Q: The target is an ArsR-family transcriptional regulator from Kutzneria: MHERDTESATFGALADPSRRAVLRLLSEHAELTASEIAAAFHHIGRTAVSTHLRILRQAGLVQERRQGRFRLYSLRTRPVQDAANILSRLVNTHSHQQHHRVEPVVPLTGG

The starting design is an 80-residue minibinder: SLAEALASLLELMRDIAEILMRAEARENGRDIAEPEEFLRSIDNGGSAAELERELRVYSRAGRDLVRAYFRLRRRYRRAQ

Computed backbone of the complex, before any changes:
């Protein structure tokens, strides 16, 4: 397992607008149960919320804590920061100066 | 289509920026301006100077993403 597998899982989880809406809700609260999350989204059933939370947890974007019989979910900020940094670099690298930065370095001298 | 892919990327960037700003505010115990209203205001014609002033209260990751979002969005608007 390496860093690219982690990044792929992260952006796979973030690609779905419904999963981003779950994260937005969690960004506003310290912890919520799956039932509380489901109550916020009248178009999404409890099973769909549970699936979203599993995907988000497996990607490391949310964490789960058991308290008695309840499972409490919270947002992990660090992976969101990491995703933000990746996107910023992607967009900045795509500027018209990117051709200059990408090429001149190693293959020309090594080759 | 390329236009649909760019629109989806812009939505992703905007959503992540909002999520991050709200999470950081809550974790730091800060009362912040509404991130969604801020992003909407800039979408509707805010200046670069206003953007830079308002971004100072957020983390570097959030600031950089918001800047990247508006840079890409400007290109997208020109393509429309």
């Amino acid at each position: 397992m390496h860093e690219r597998d982690t990044e792929s899982a992260t952006f796979g989880a973030l690609a779905d607008p419904s999963r981003r809406a779950v994260l937005r809700l969690l960004s506003e609260h310290a912890e919520l149960t799956a039932s509380e999350i489901a109550a916020a989204f009248h178009h999404i059933g409890r099973t769909a919320v549970s699936t979203h939370l599993r995907i988000l947890r497996q990607a490391g974007l949310v964490q789960e804590r058991r308290q008695g019989r309840f499972r409490l979910y919270s947002l992990r900020t660090r992976p969101v920061q990491d995703a933000a940094n990746i996107l910023s670099r992607l967009v900045n690298t795509h500027s018209h100066q990117q051709h200059h930065r990408v090429e001149p370095v190693v293959p020309l001298t090594g080759g | 289509s390329l236009a649909e892919a760019l629109a989806s990327l812009l939505e992703l960037m905007r959503d992540i920026a909002e999520i991050l700003m709200r999470a950081e505010a809550r974790e730091n115990g800060r009362d912040i301006a509404e991130p969604e209203e801020f992003l909407r205001s800039i979408d509707n014609g805010g200046s670069a100077a206003e953007l830079e002033r308002e971004l100072r209260v957020y983390s570097r990751a959030g600031r950089d993403l918001v800047r990247a979002y508006f840079r890409l969005r400007r290109r997208y608007r020109r393509a429309q």

Where do they meet?

A: The binder's first helix lies across a hydrophobic patch including target Leu14, Leu23, Val80 and Leu87, bordered by Arg20, Arg24 and Glu28. Its fourth helix meets the target helix running from Gln81 to Asn92. All structures and binding effects here are computed estimates, untested by experiment. Each candidate adds mutations to the running best, and they carry forward only if predicted binding improves.

Q: Sort I16L, R26Y, E27F and A68I together: stronger binder, weaker binder, or no change?

A: Weaker, as predicted. Binder Tyr26 trades a backbone hydrogen bond with target Ser27 for one with Ala30, while Phe27 and Leu16 leave target Thr77 and Ala84, respectively. Binder Ile68 adds target Asn92, but the new contacts apparently fail to compensate.

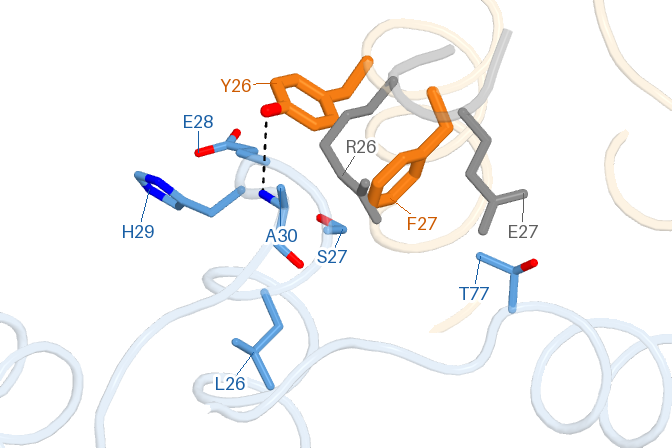
R26Y and E27F near target Ser27, His29, Ala30 and Thr77, with old side chains gray, new ones orange and target residues blue. These views use one predicted model apiece and draw its polar contacts as dashes; the text goes by what most predictions agree on, which may be fewer bonds.

Q: Do L20F, E27Q and L65S reduce affinity?

A: Yes, predicted affinity drops sharply. Binder Phe20 loses target Val80, and Gln27 no longer hydrogen-bonds to target Thr77. Small, polar Ser65 gives up the leucine's packing on target Ala84 and Leu87. Lost hydrophobic contact is a likely cause.

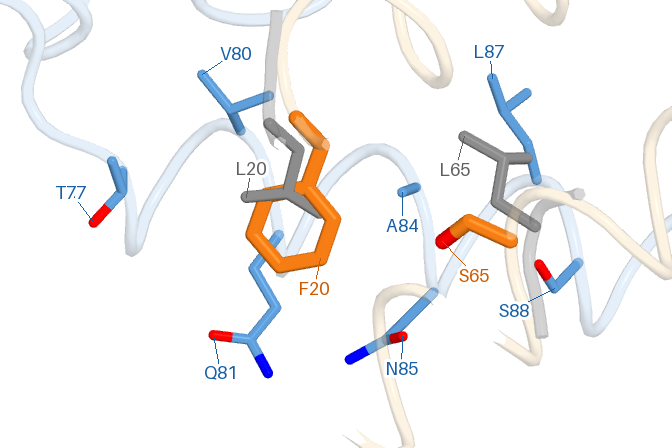
L20F and L65S beside target Val80, Gln81, Ala84 and Leu87.

Q: Claim: the L9Y, L12Y, I19A, E27D variant and the running best bind about equally. True or false?

A: True, in the prediction. Binder Tyr12 adds a hydrogen bond to the backbone of target Phe11, perhaps offsetting Ala19's loss of target Arg24 and Leu75. Binder Asp27 keeps the bond to target Thr77, and Tyr9 stays peripheral.

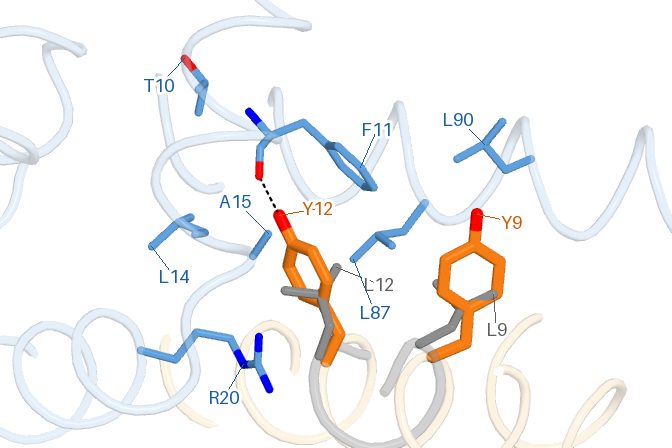
L12Y and L9Y near target Phe11, Leu14, Leu87 and Leu90.

Q: Evaluate D15A, I19Y, R22L and A68M: better, worse or equivalent?

A: Predicted to be far worse, with no reliable binding arrangement to inspect. The mutations remove binder Asp15 and Arg22, which paired with target Arg20, Arg24 and Glu28, and enlarge two packing residues. Which change matters is unresolved.

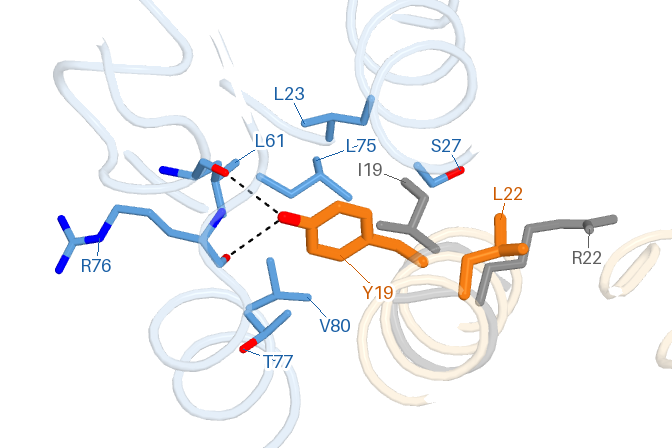
I19Y and R22L with target Leu23, Ser27, Leu75 and Val80.

Q: What do I32L, V57P and D64N do to affinity?

A: They raise predicted affinity, so all three carry forward. In a binder loop, Leu32 reaches target Glu28, which the isoleucine did not, and binder Arg26 joins it there. Binder Pro57 has no stable contact, and Asn64 only grazes target Ser88, losing a backbone hydrogen bond. Packing around Glu28 may explain the gain.

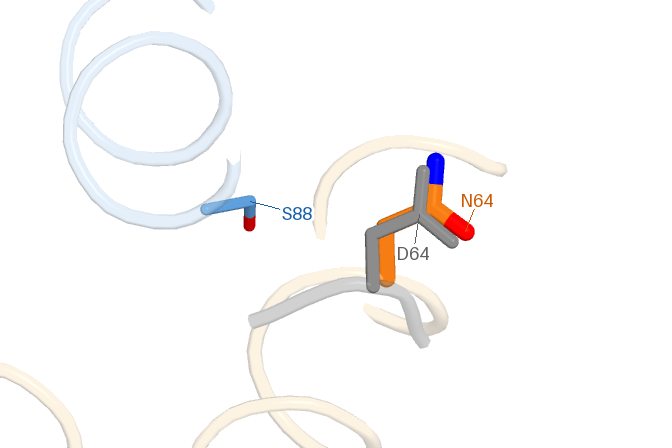
D64N beside target Ser88.

Q: Do D15G, I19M and R71L make this a weaker binder?

A: No, modelled binding is about unchanged. Binder Gly15 loses the salt bridges to target Arg20 and Arg24, but binder Glu11 picks up Arg20, possibly substituting. Binder Met19 keeps target Leu23 while shifting toward Arg20 and Val80, and Leu71 drops the hydrogen bond to target Asn92.

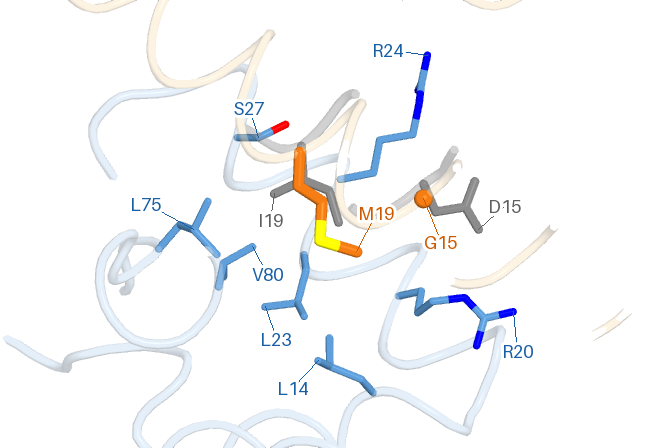
I19M and D15G near target Arg20, Leu23, Arg24 and Val80.

Q: Where do L12M, A23P, E27Q and A68L fall: stronger, weaker or no change?

A: Weaker, by prediction. Binder Met12 adds target Phe11, Leu68 keeps target Val91, and Gln27 loses only a marginal contact. Proline at 23 may distort the first helix, which would fit binder Arg26 losing target Ser27 and His29.

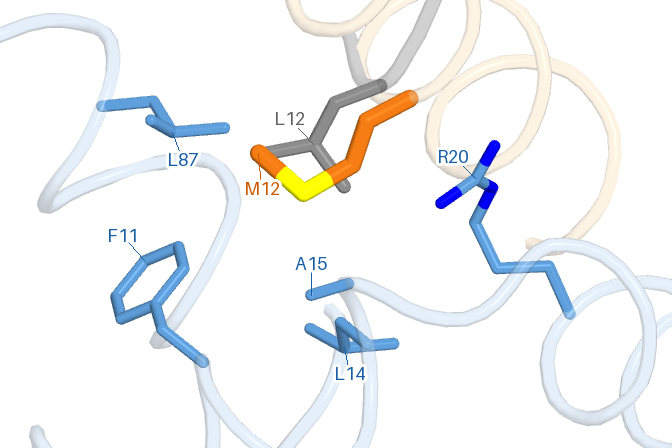
L12M among target Phe11, Leu14, Arg20 and Leu87.

Q: Do E11H, R22Q, L72Y and Y76H lower affinity?

A: No, computed affinity seems steady. Binder Gln22 exchanges the salt bridge with target Glu28 for a hydrogen bond to Ser27, suggesting that the bridge is dispensable. Binder Tyr72 reaches target Val91 and His94, while both new histidines contribute little contact.

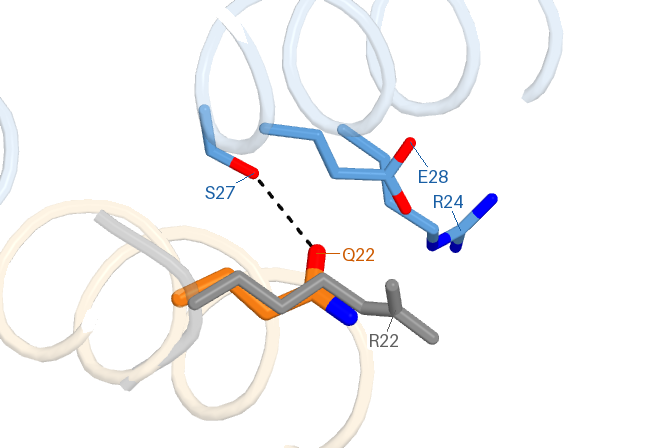
R22Q near target Arg24, Ser27 and Glu28.

Q: True or false: the A23G, L32T, A61W, A68L variant binds about as well as the running best?

A: False; it is predicted to bind far worse. Binder Gly23 withdraws from target Ser27, and Thr32 from target Glu28. Binder Trp61 stays on target Gln81 and Leu68 adds target Leu87, but their bulk may displace neighbors: binder Leu12 and Met13 lose target Leu87 and Val91, respectively.

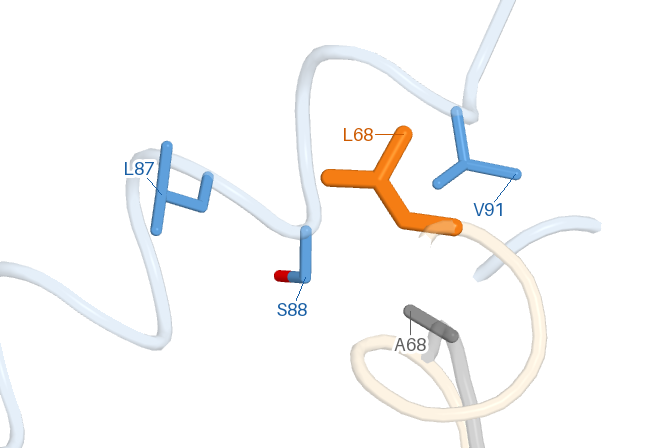
A68L beside target Leu87, Ser88 and Val91.

Q: Is the L12W, M13T, L20I, A23T variant better, worse or equivalent?

A: Worse in the model, although binder Trp12 adds packing and a hydrogen bond to the backbone of target Leu14. Shorter Thr13 scarcely reaches target Val91, and Ile20 keeps the leucine's partners. Binder Thr23 moves onto target Leu75 and Thr77, perhaps crowding out binder Ile19, which loses Leu75.

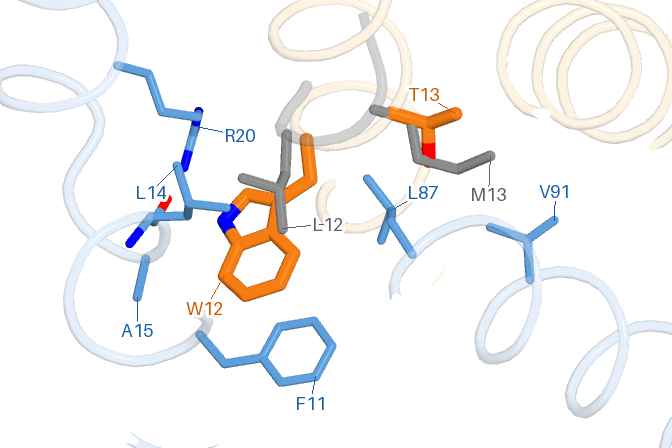
L12W and M13T near target Phe11, Leu14, Leu87 and Val91.

Q: How do L9F, L32F, A61I and N64F affect affinity?

A: They lower predicted affinity. Binder Phe9 packs against target Leu87, Leu90 and Val91, Ile61 adds target Asn85, and Phe64 covers target Ser88 and Asn92. Binder Phe32 loses target Glu28, however, and covering polar groups with hydrophobic side chains may carry a cost.

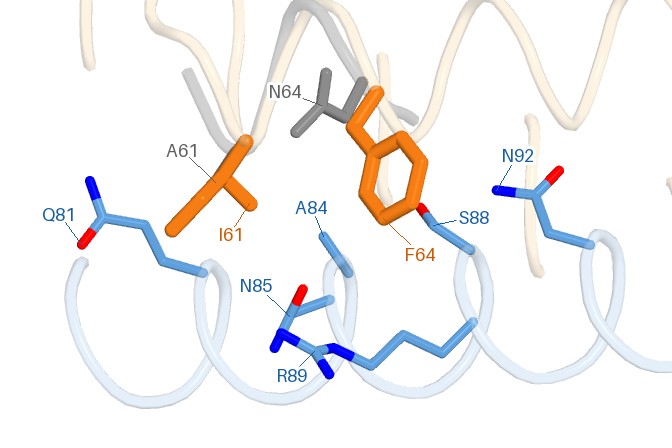
A61I and N64F along target Gln81, Asn85, Ser88 and Asn92.

Q: Do E11Y, L12A, N64T and R75Q weaken binding?

A: No, predicted binding holds. Binder Ala12 gives up target Leu14 and Leu87, but binder Ile16 and Met13 take them over, plausibly compensating. Binder Thr64 rests on target Ser88, while Tyr11 and Gln75 remain at the fringe.

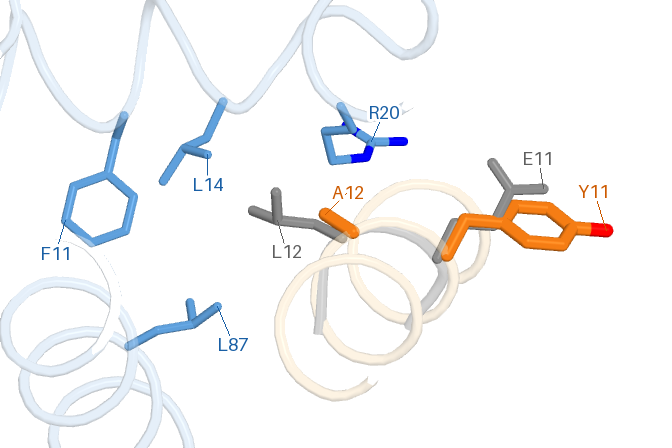
L12A and E11Y near target Leu14, Arg20 and Leu87.

Q: Sort L12I, E18Y and E24L: stronger, weaker or no change?

A: Weaker, according to the model. Binder Ile12 also loses target Leu14 and Leu87, here without neighbors filling in, while Leu24 gains target Thr77. Binder Tyr18 replaces the salt bridge to target Arg24 with packing and hydrogen-bonds to Glu28, possibly displacing the interactions that binder Arg22, Arg26 and Leu32 had there.

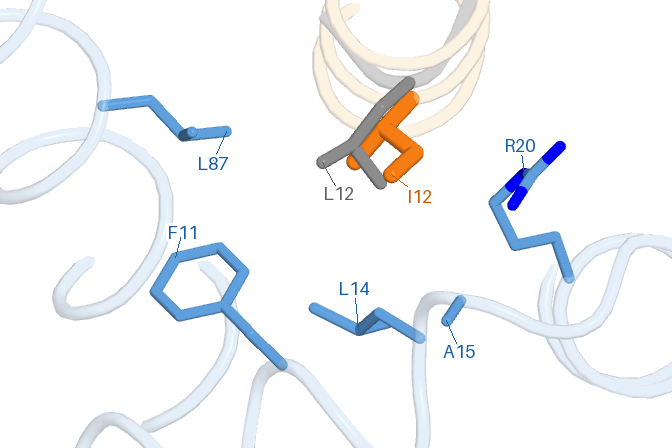
L12I near target Leu14, Arg20 and Leu87.

Q: Do E24N, L32W, N64T and L72M reduce affinity?

A: Yes, predicted affinity decreases. Binder Asn24 and Thr64 change little at the interface, and Met72 gains target Val91. The clearest loss, and a possible cause, is that binder Trp32 misses target Glu28.

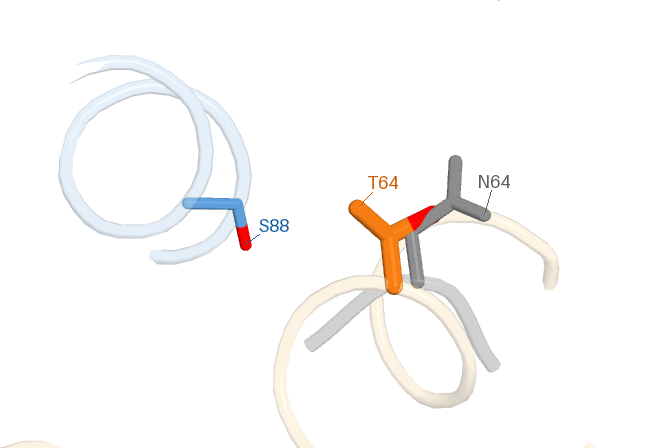
N64T beside target Ser88.

Q: Claim: the L12P, E18D, I19M, L20Y variant matches the running best. True or false?

A: False; its predicted binding is far worse, and the binder shifts position. Binder Asp18 preserves the salt bridge to target Arg24, but Pro12 keeps only target Arg20, Met19 only Leu23, and Tyr20 only Val80. A proline within the helix and a bulky ring at 20 could both spoil the fit.

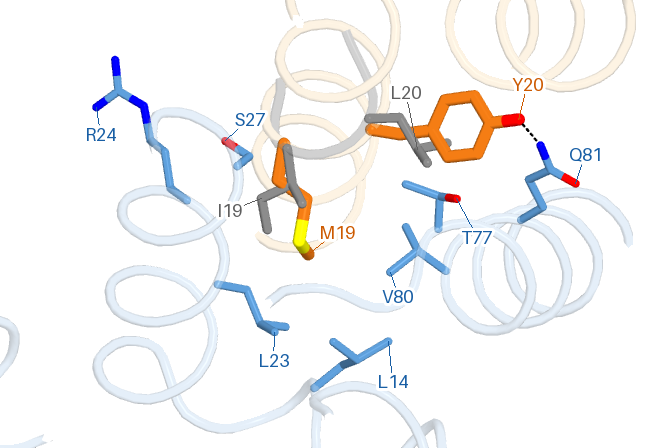
I19M and L20Y near target Leu23, Val80 and Gln81.

Q: Evaluate R22L, R60P, L65I and R75E: better, worse or equivalent?

A: Better, as modelled, and all four carry forward. Binder Leu22 trades the salt bridge for packing across target Arg24, Ser27 and Glu28, whose long arginine and glutamate stems can suit a hydrophobic partner. Binder Ile65 keeps target Ala84 but loses Leu87, while binder Ala68 and Leu72 gain target Ser88 and Val91, respectively. Pro60 and Glu75 have no stable contacts. R22L also appeared in a much weaker candidate, so it cannot take sole credit.

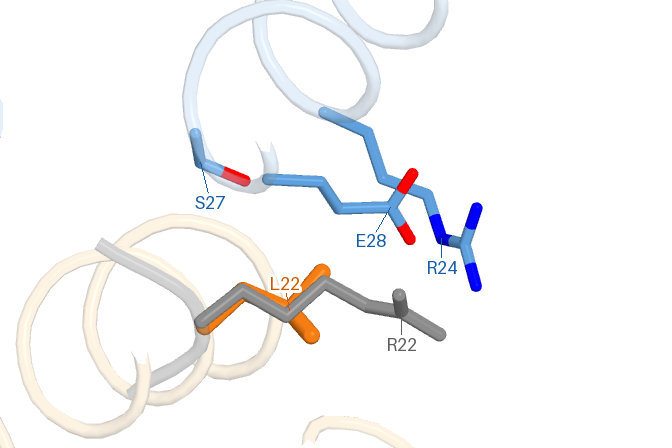
R22L with target Arg24, Ser27 and Glu28.

Q: What do L9R, I19V, L20F and R26Q do to affinity?

A: They lower predicted affinity greatly, leaving no trustworthy arrangement to read contacts from. Binder Arg9 puts charge near target Leu87, Val19 and Phe20 reshape the hydrophobic center, and Gln26 replaces the arginine that lay on target Glu28 and His29. Any could contribute.

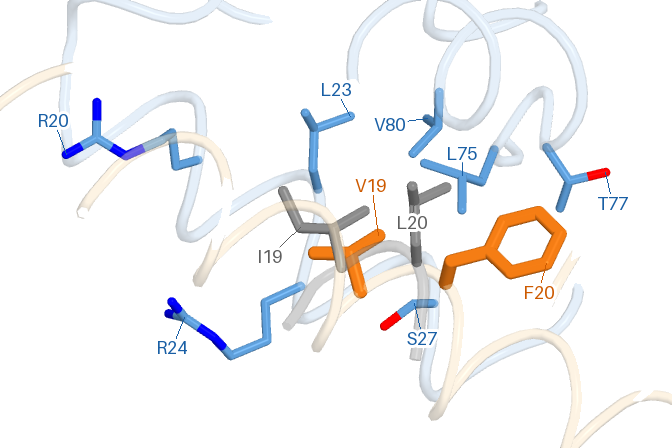
I19V and L20F with target Leu23, Leu75 and Val80.

Q: Which design is best overall?

A: The one carrying R22L, I32L, V57P, R60P, D64N, L65I and R75E, predicted to bind better than the start through a confidently modelled interface.

Its sequence: SLAEALASLLELMRDIAEILMLAEARENGRDLAEPEEFLRSIDNGGSAAELERELRPYSPAGRNIVRAYFRLRREYRRAQ

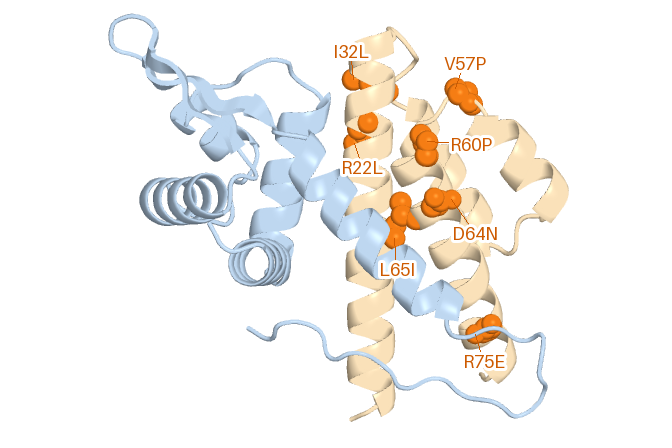
The final complex, with the target pale blue, the binder pale orange and mutated side chains as orange spheres.

Q: What does this target want from a binder?

A: Mutations came in groups, so lessons about single positions are inferences. The predictions favor an aliphatic center: binder Leu20 on target Val80 and Gln81, Ile19 on Leu23, Ile16 and Ile65 on Ala84, and Met13 on Val91. Binder positions 12 and 19 can shrink when other contacts appear to compensate.

At the rim, they favor binder Leu22, Arg26 and Leu32 around target Glu28, and acidic side chains facing target Arg20 and Arg24, though binder Asp15 appears replaceable.

They disfavor aromatic rings at binder position 20, serine at 65, proline in the first helix, and replacing Leu32. Every candidate that changes binder Ala23, Ala61 or Ala68 is also predicted to bind worse, so these positions are best left as alanine, even where a larger side chain adds contact.